Engineer: The binder covers a mostly helical surface of an anti-sigma factor antagonist, where nonpolar side chains lie among several arginines.

The target is: MHIRGDHAELVVGGRLDVRSAADARTVLHAAIDDGADDLVLNLTELDSWDATGLGVIMGAHRRAGRAGRRLVLRGVPPQMQRLLVATRLHRILAIEGGIAADSLPRV

The starting 66-residue minibinder is: QYEYFYRFLAELDDPDAVYSEEVYRAKEEAARELNEYIRNGGEASEEALRRILRKMRKFFEAREGQ

Predicted structure:
């Protein structure tokens, strides 16, 4: 797992899971605390993730909201996008460019 | 119904959360099921999601009795 960027945009790559969650949380929370505008979380380099990784993203979303900022997800992996839609989390999380139509669930 | 996903994920990344043995086991069971769903490609099966939601609800109910 690697993270690079600043208070305006962080690029997270590799694995975002139970083994990397603590490090990812620390970096995300520091970036949120250090800035004042939207924070872009760029996931284009993410190779794999699990439920704990989603937890880190949700925690960052909540912390940004408490700081008066917004966490904006960029480059959400297709499998993650499908899960966010299926669980209605796409209504809570800010996703850059929105949700692709072919990722929406059929009722 | 789906608000449990939001709440549960927030609990997964809380390093300060303290649980009784019973509540911890319920949390781990729900997390395990969600991880299996993810590992299987995250198919939009309503039955799989409802099963996961039931385990999340069980966690929150156990936590309420903590």
């Amino acid at each position: 797992m690697h993270i690079r960027g600043d208070h305006a945009e962080l690029v997270v790559g590799g694995r975002l899971d139970v083994r990397s969650a603590a490090d990812a949380r620390t970096v995300l929370h520091a970036a949120i605390d250090d800035g004042a505008d939207d924070l872009v979380l760029n996931l284009t380099e993410l190779d794999s993730w699990d439920a704990t990784g989603l937890g880190v993203i949700m925690g960052a979303h909540r912390r940004a909201g408490r700081a008066g900022r917004r966490l904006v997800l960029r480059g959400v992996p297709p499998q993650m996008q499908r899960l966010l839609v299926a669980t209605r989390l796409h209504r809570i999380l800010a996703i850059e460019g929105g949700i692709a139509a072919d990722s929406l669930p059929r009722v | 119904q789906y608000e449990y996903f939001y709440r549960f994920l927030a609990e997964l990344d809380d390093p300060d959360a303290v649980y009784s043995e019973e509540v911890y086991r319920a949390k781990e069971e729900a997390a395990r099921e969600l991880n299996e769903y993810i590992r299987n490609g995250g198919e939009a099966s309503e039955e799989a999601l409802r099963r996961i939601l039931r385990k999340m609800r069980k966690f929150f109910e156990a936590r309420e009795g903590q």

Analyst: Its first two helices supply most of the contacts. Every structure and effect discussed here comes from computational prediction, and none is measured.

Engineer: Binder A10, in helix 1, touches target R62. Is it true that A to L at position 10 impairs predicted recognition?

Analyst: Not true; it improves, and this variant becomes the current lead. Leucine reaches target M58 as well as R62. The added nonpolar contact probably outweighs binder Y6 losing its hold on R62.

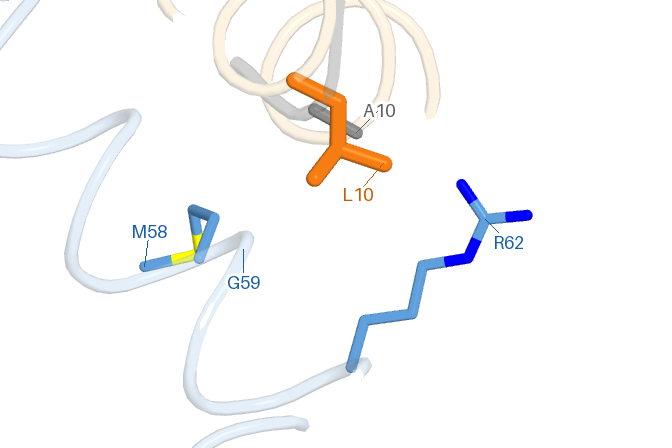
A to L at position 10, old side chain gray and new orange, with target M58, G59 and R62 in blue. These views use one predicted model apiece and draw its polar contacts as dashes; the text follows the consensus of the predictions, so the two can differ.

Engineer: L10 touches target M58 and R62, while I38 in helix 2 touches W49, D50, A51 and L83. Could L to T at position 10 with I to V at position 38 boost binding?

Analyst: No, predicted binding falls sharply. Threonine keeps only M58 and valine only W49. Both shorter side chains lose packing, so either may be responsible.

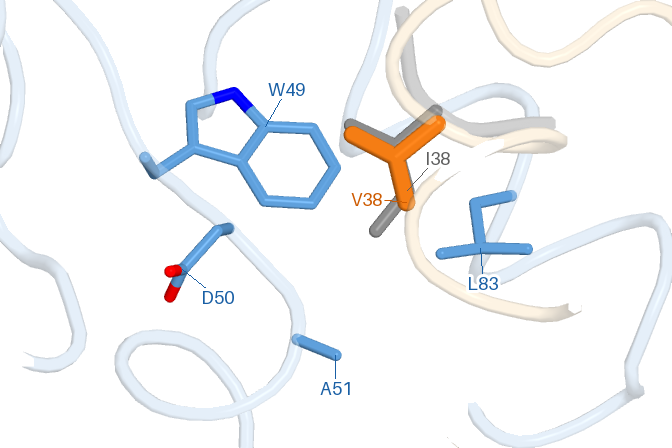
I to V at position 38, with target W49, D50, A51 and L83.

Engineer: Binder loop residue P15 rests on target R25, and N35 in helix 2 hydrogen-bonds to target A51's backbone. Is P to W at position 15 with N to M at position 35 positive, negative or null for predicted affinity?

Analyst: Negative. Tryptophan only grazes target V18 and A21, and methionine touches A51 without the hydrogen bond. Either lost interaction could matter.

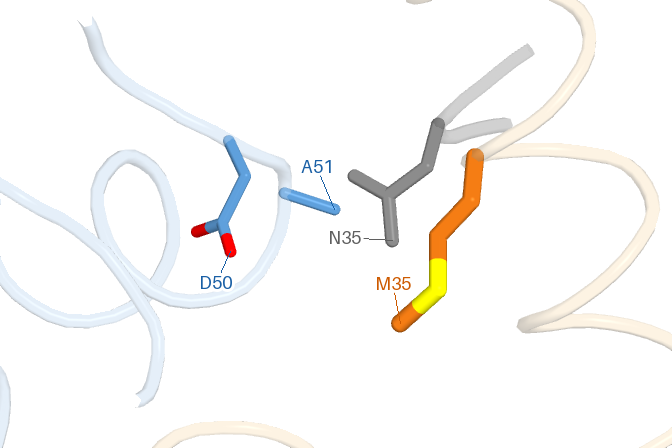
N to M at position 35, with target D50 and A51.

Engineer: In helix 1, F5 contacts target T87, and L12 contacts A51 and T52. Sort F to R at position 5 with L to Y at position 12: stronger, weaker or unchanged?

Analyst: Much weaker, as modelled. Tyrosine keeps leucine's partners, but arginine sits near target R88, where repulsion may contribute.

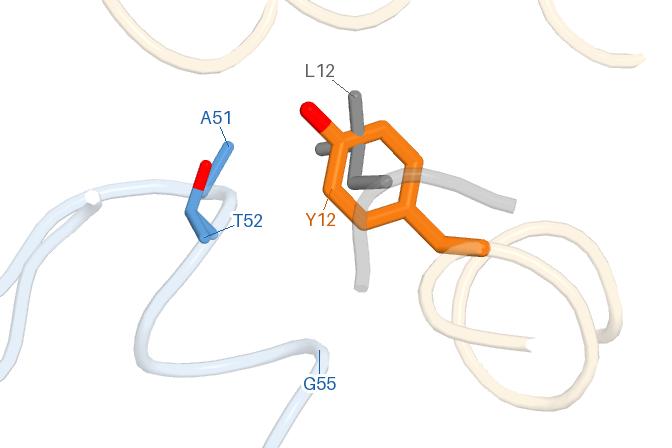
L to Y at position 12, with target A51, T52 and G55.

Engineer: Y6 in helix 1 lies against target M58 and I92, and L12 against A51 and T52. Would Y to N at position 6 with L to E at position 12 impair recognition?

Analyst: Yes, predicted recognition suffers. Asparagine touches target L89 and I92, glutamate finds no stable partner, and binder D13 loses its salt bridge to target R25. A charge may suit leucine's spot poorly.

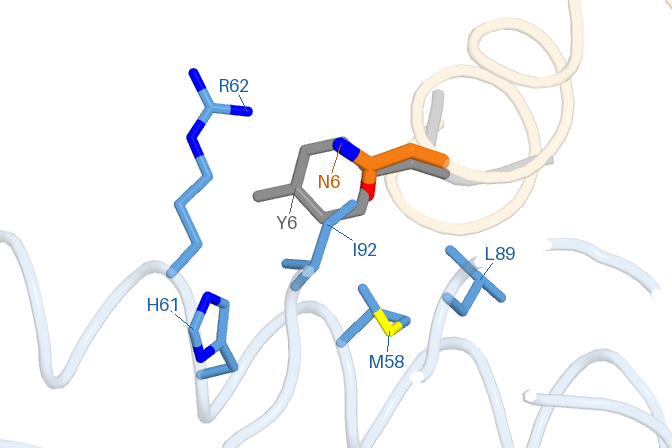
Y to N at position 6, with target M58, L89 and I92.

Engineer: Binder loop residues G42 and E43 have no lasting target contact. Could G to A at position 42 with E to R at position 43 boost binding?

Analyst: Yes, it likely does, and both mutations join the current lead. Alanine meets target L83, while binder Y2 and F5 gain contact with target L89. Arginine has no steady partner. Extra packing is a plausible cause, though neither mutation is isolated.

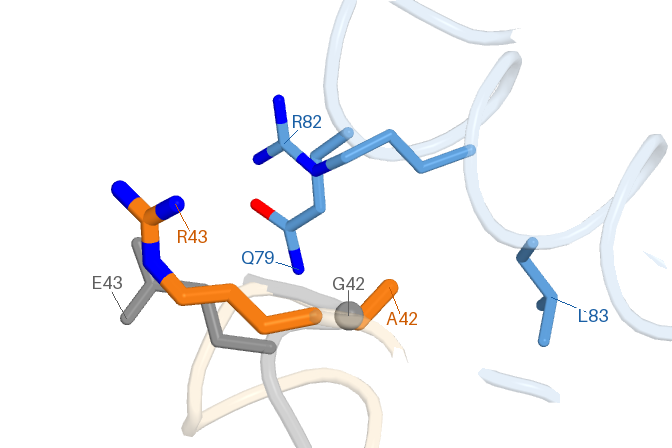
G to A at position 42 and E to R at position 43, with target Q79, R82 and L83.

Engineer: The binder's terminal Q1 brushes target A86, T87 and R88, and L49 in helix 3 brushes A86. Is Q to L at position 1 with L to F at position 49 positive, negative or null?

Analyst: Negative for predicted affinity. Leucine settles against T87 and R88, and phenylalanine against A86 and T87. Those gains don't explain the decline, though binder R43 now approaches the like-charged target R82.

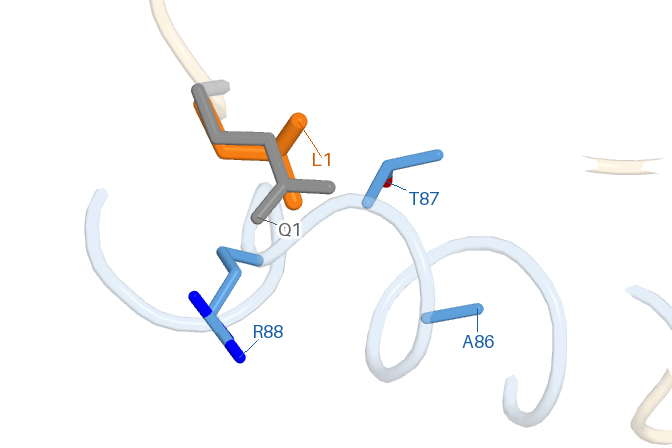
Q to L at position 1, with target A86, T87 and R88.

Engineer: Y2 in helix 1 touches target R88, L89 and I92, while A31 in helix 2 has no steady partner. Is Y to A at position 2 with A to R at position 31 stronger, weaker or unchanged?

Analyst: About unchanged in the prediction. Alanine still reaches R88 and I92, and arginine just skims target T52. The ring at position 2 seems dispensable.

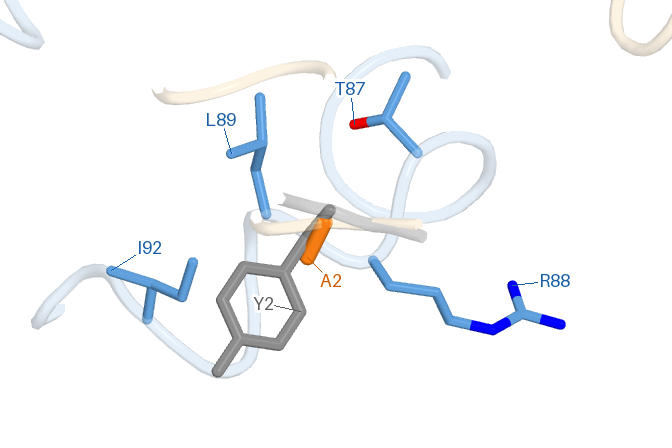
Y to A at position 2, with target R88, L89 and I92.

Engineer: L10 contacts target M58 and R62, and N35 bonds to target A51's backbone. True or false: L to Y at position 10 with N to Y at position 35 impairs predicted recognition?

Analyst: True, severely. Y10 adds target G59, and Y35 touches D50 and A51, trading the backbone hydrogen bond for one to T52. The rings may be too bulky, since binder Y2 and F5 also lose target L89.

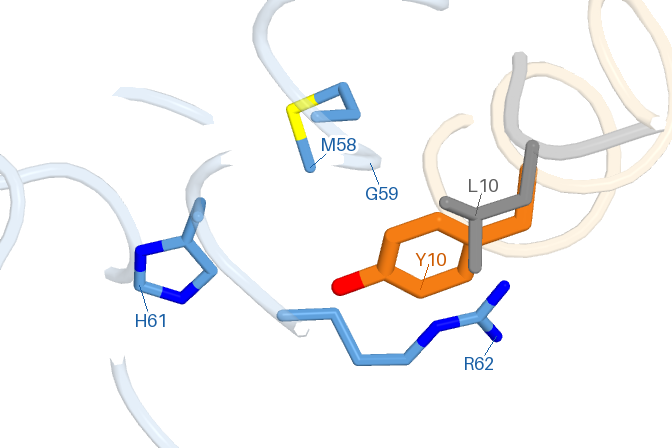
L to Y at position 10, with target M58, G59 and R62.

Engineer: Y2 touches target R88, L89 and I92, and Y6 touches M58, H61 and I92. Could Y to A at position 2 with Y to E at position 6 boost binding?

Analyst: No, it likely stays level. Alanine retains those partners and glutamate keeps M58 and I92, suggesting neither ring is essential.

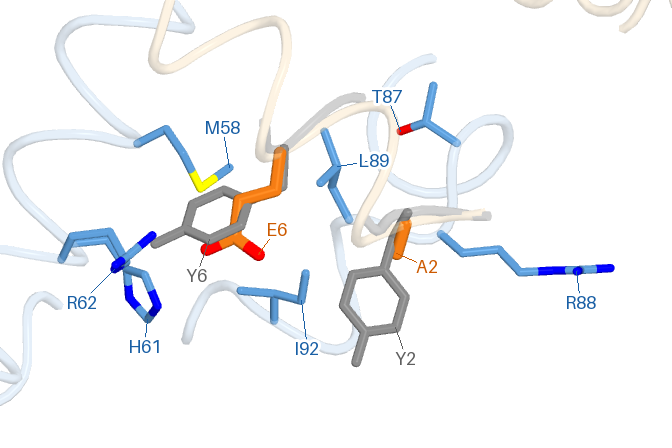
Y to E at position 6 and Y to A at position 2, with target M58, R88 and I92.

Engineer: I38 sits against target W49, A51 and L83, while R43 lacks a stable contact. Which way does I to V at position 38 with R to Q at position 43 move predicted affinity, if at all?

Analyst: Down. Valine keeps W49 and a backbone hydrogen bond to target Q79 but loses A51 and L83, the likelier cause. Glutamine only grazes target R82.

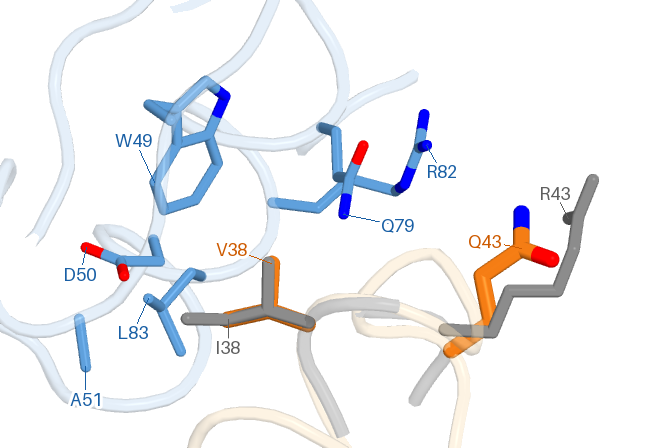
I to V at position 38 and R to Q at position 43, with target W49, A51, R82 and L83.

Engineer: Y2 meets target R88, L89 and I92, and L9 in helix 1 meets A51, L54 and M58. Sort Y to E at position 2 with L to F at position 9: stronger, weaker or unchanged?

Analyst: Essentially no predicted change. Glutamate keeps tyrosine's partners, and phenylalanine adds target G55 and L89. Binder L12 loses target T52, perhaps offsetting that gain.

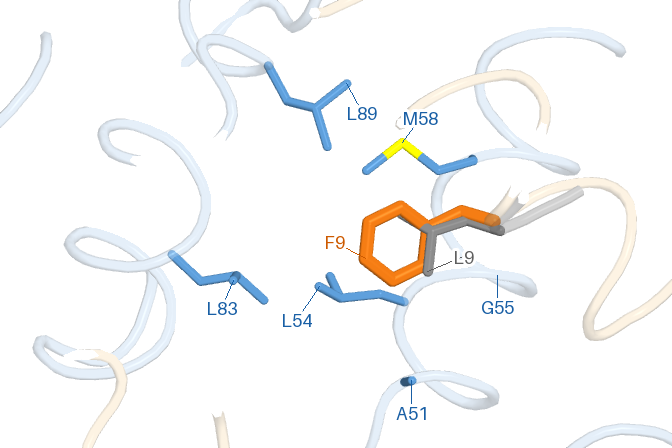
L to F at position 9, with target L54, G55, M58 and L89.

Engineer: Would L to F at position 9 alone, replacing that leucine against target A51, L54 and M58, impair recognition?

Analyst: No, predicted recognition holds steady. The ring again adds G55 and L89, but binder Y2 and F5 lose L89, so packing may simply be redistributed.

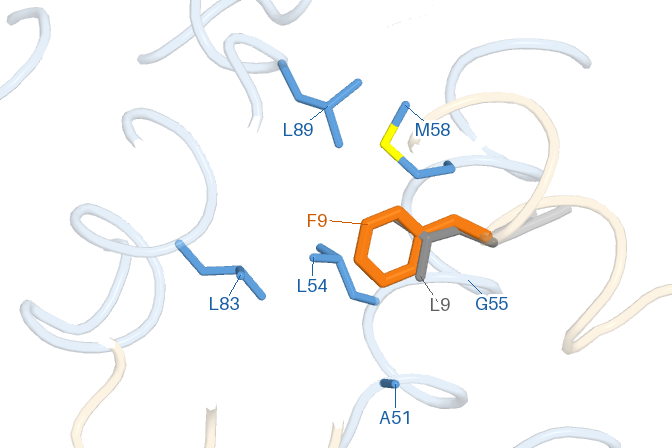
L to F at position 9, with target A51, L54, M58 and L89.

Engineer: Binder L53, in helix 3, makes no sustained target contact. Could L to V at position 53 boost binding?

Analyst: No, it likely stays level, presumably because valine also lies away from the interface.

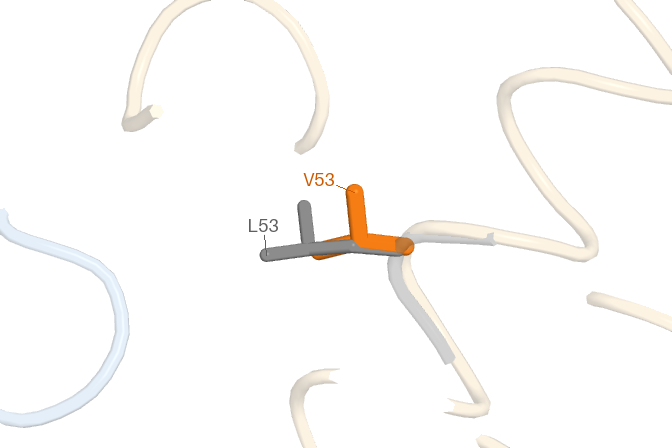
L to V at position 53, with no target residue near enough to draw.

Engineer: L9 touches target A51, L54 and M58, and L34 in helix 2 touches A51. Is L to E at position 9 with L to G at position 34 positive, negative or null?

Analyst: Strongly negative for predicted affinity, and the binder can no longer be placed reliably. Glutamate would bring charge into a nonpolar patch, while glycine may remove packing and destabilize the helix.

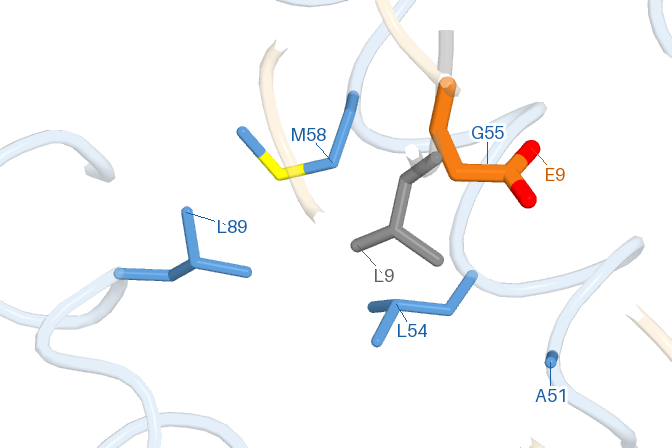
L to E at position 9, with target A51, L54 and M58.

Engineer: I38 contacts target W49, A51 and L83. Does I to Q at position 38 make a stronger, weaker or unchanged binder?

Analyst: Weaker, by prediction. Glutamine keeps W49 and hydrogen-bonds to its backbone, but loses A51 and L83. The polar bond apparently cannot replace that packing.

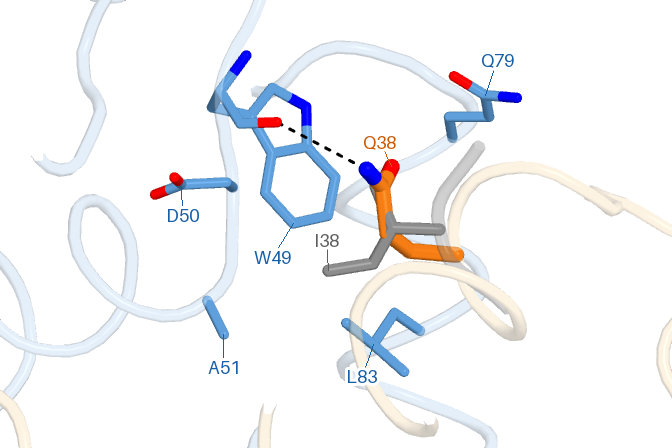
I to Q at position 38, with target W49, A51 and L83.

Engineer: P15 rests on target R25, and I38 on W49, A51 and L83. Would P to R at position 15 with I to T at position 38 impair recognition?

Analyst: Yes, it is predicted to. Arginine puts positive charge beside R25, while threonine keeps only W49 and loses the backbone bond to target Q79. Both could contribute.

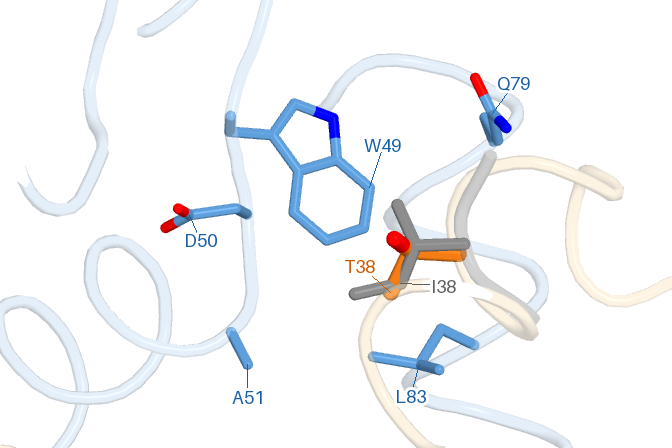
I to T at position 38, with target W49, A51, Q79 and L83.

Engineer: Which design comes out best overall?

Analyst: The current lead, carrying A to L at position 10, G to A at position 42 and E to R at position 43. Its predicted interface is confident and far better than the starting one.

Its sequence is: QYEYFYRFLLELDDPDAVYSEEVYRAKEEAARELNEYIRNGARASEEALRRILRKMRKFFEAREGQ

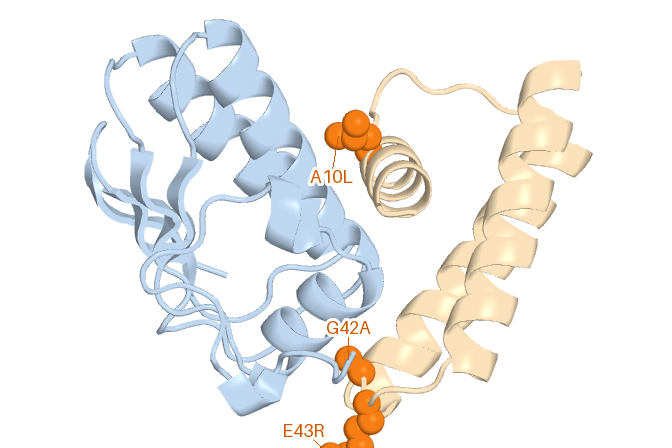
The final complex, target pale blue and binder pale orange, with changed side chains as orange spheres.

Engineer: What does this target want from a binder?

Analyst: The predictions favor well-fitted nonpolar side chains, most clearly leucine at binder position 10 against target M58 and R62, and isoleucine at 38 across target W49, A51 and L83. Position 9 accepts leucine or phenylalanine. Less certainly, paired mutations support keeping binder F5, L12, P15, L34 and A42, along with N35's hydrogen bond and D13's salt bridge. Positions 2 and 6 can do without their rings.

The predictions disfavor smaller or polar residues at 38. They also caution against threonine or tyrosine at 10, negative charge at 9 or 12, and positive charge beside target R25 or R88.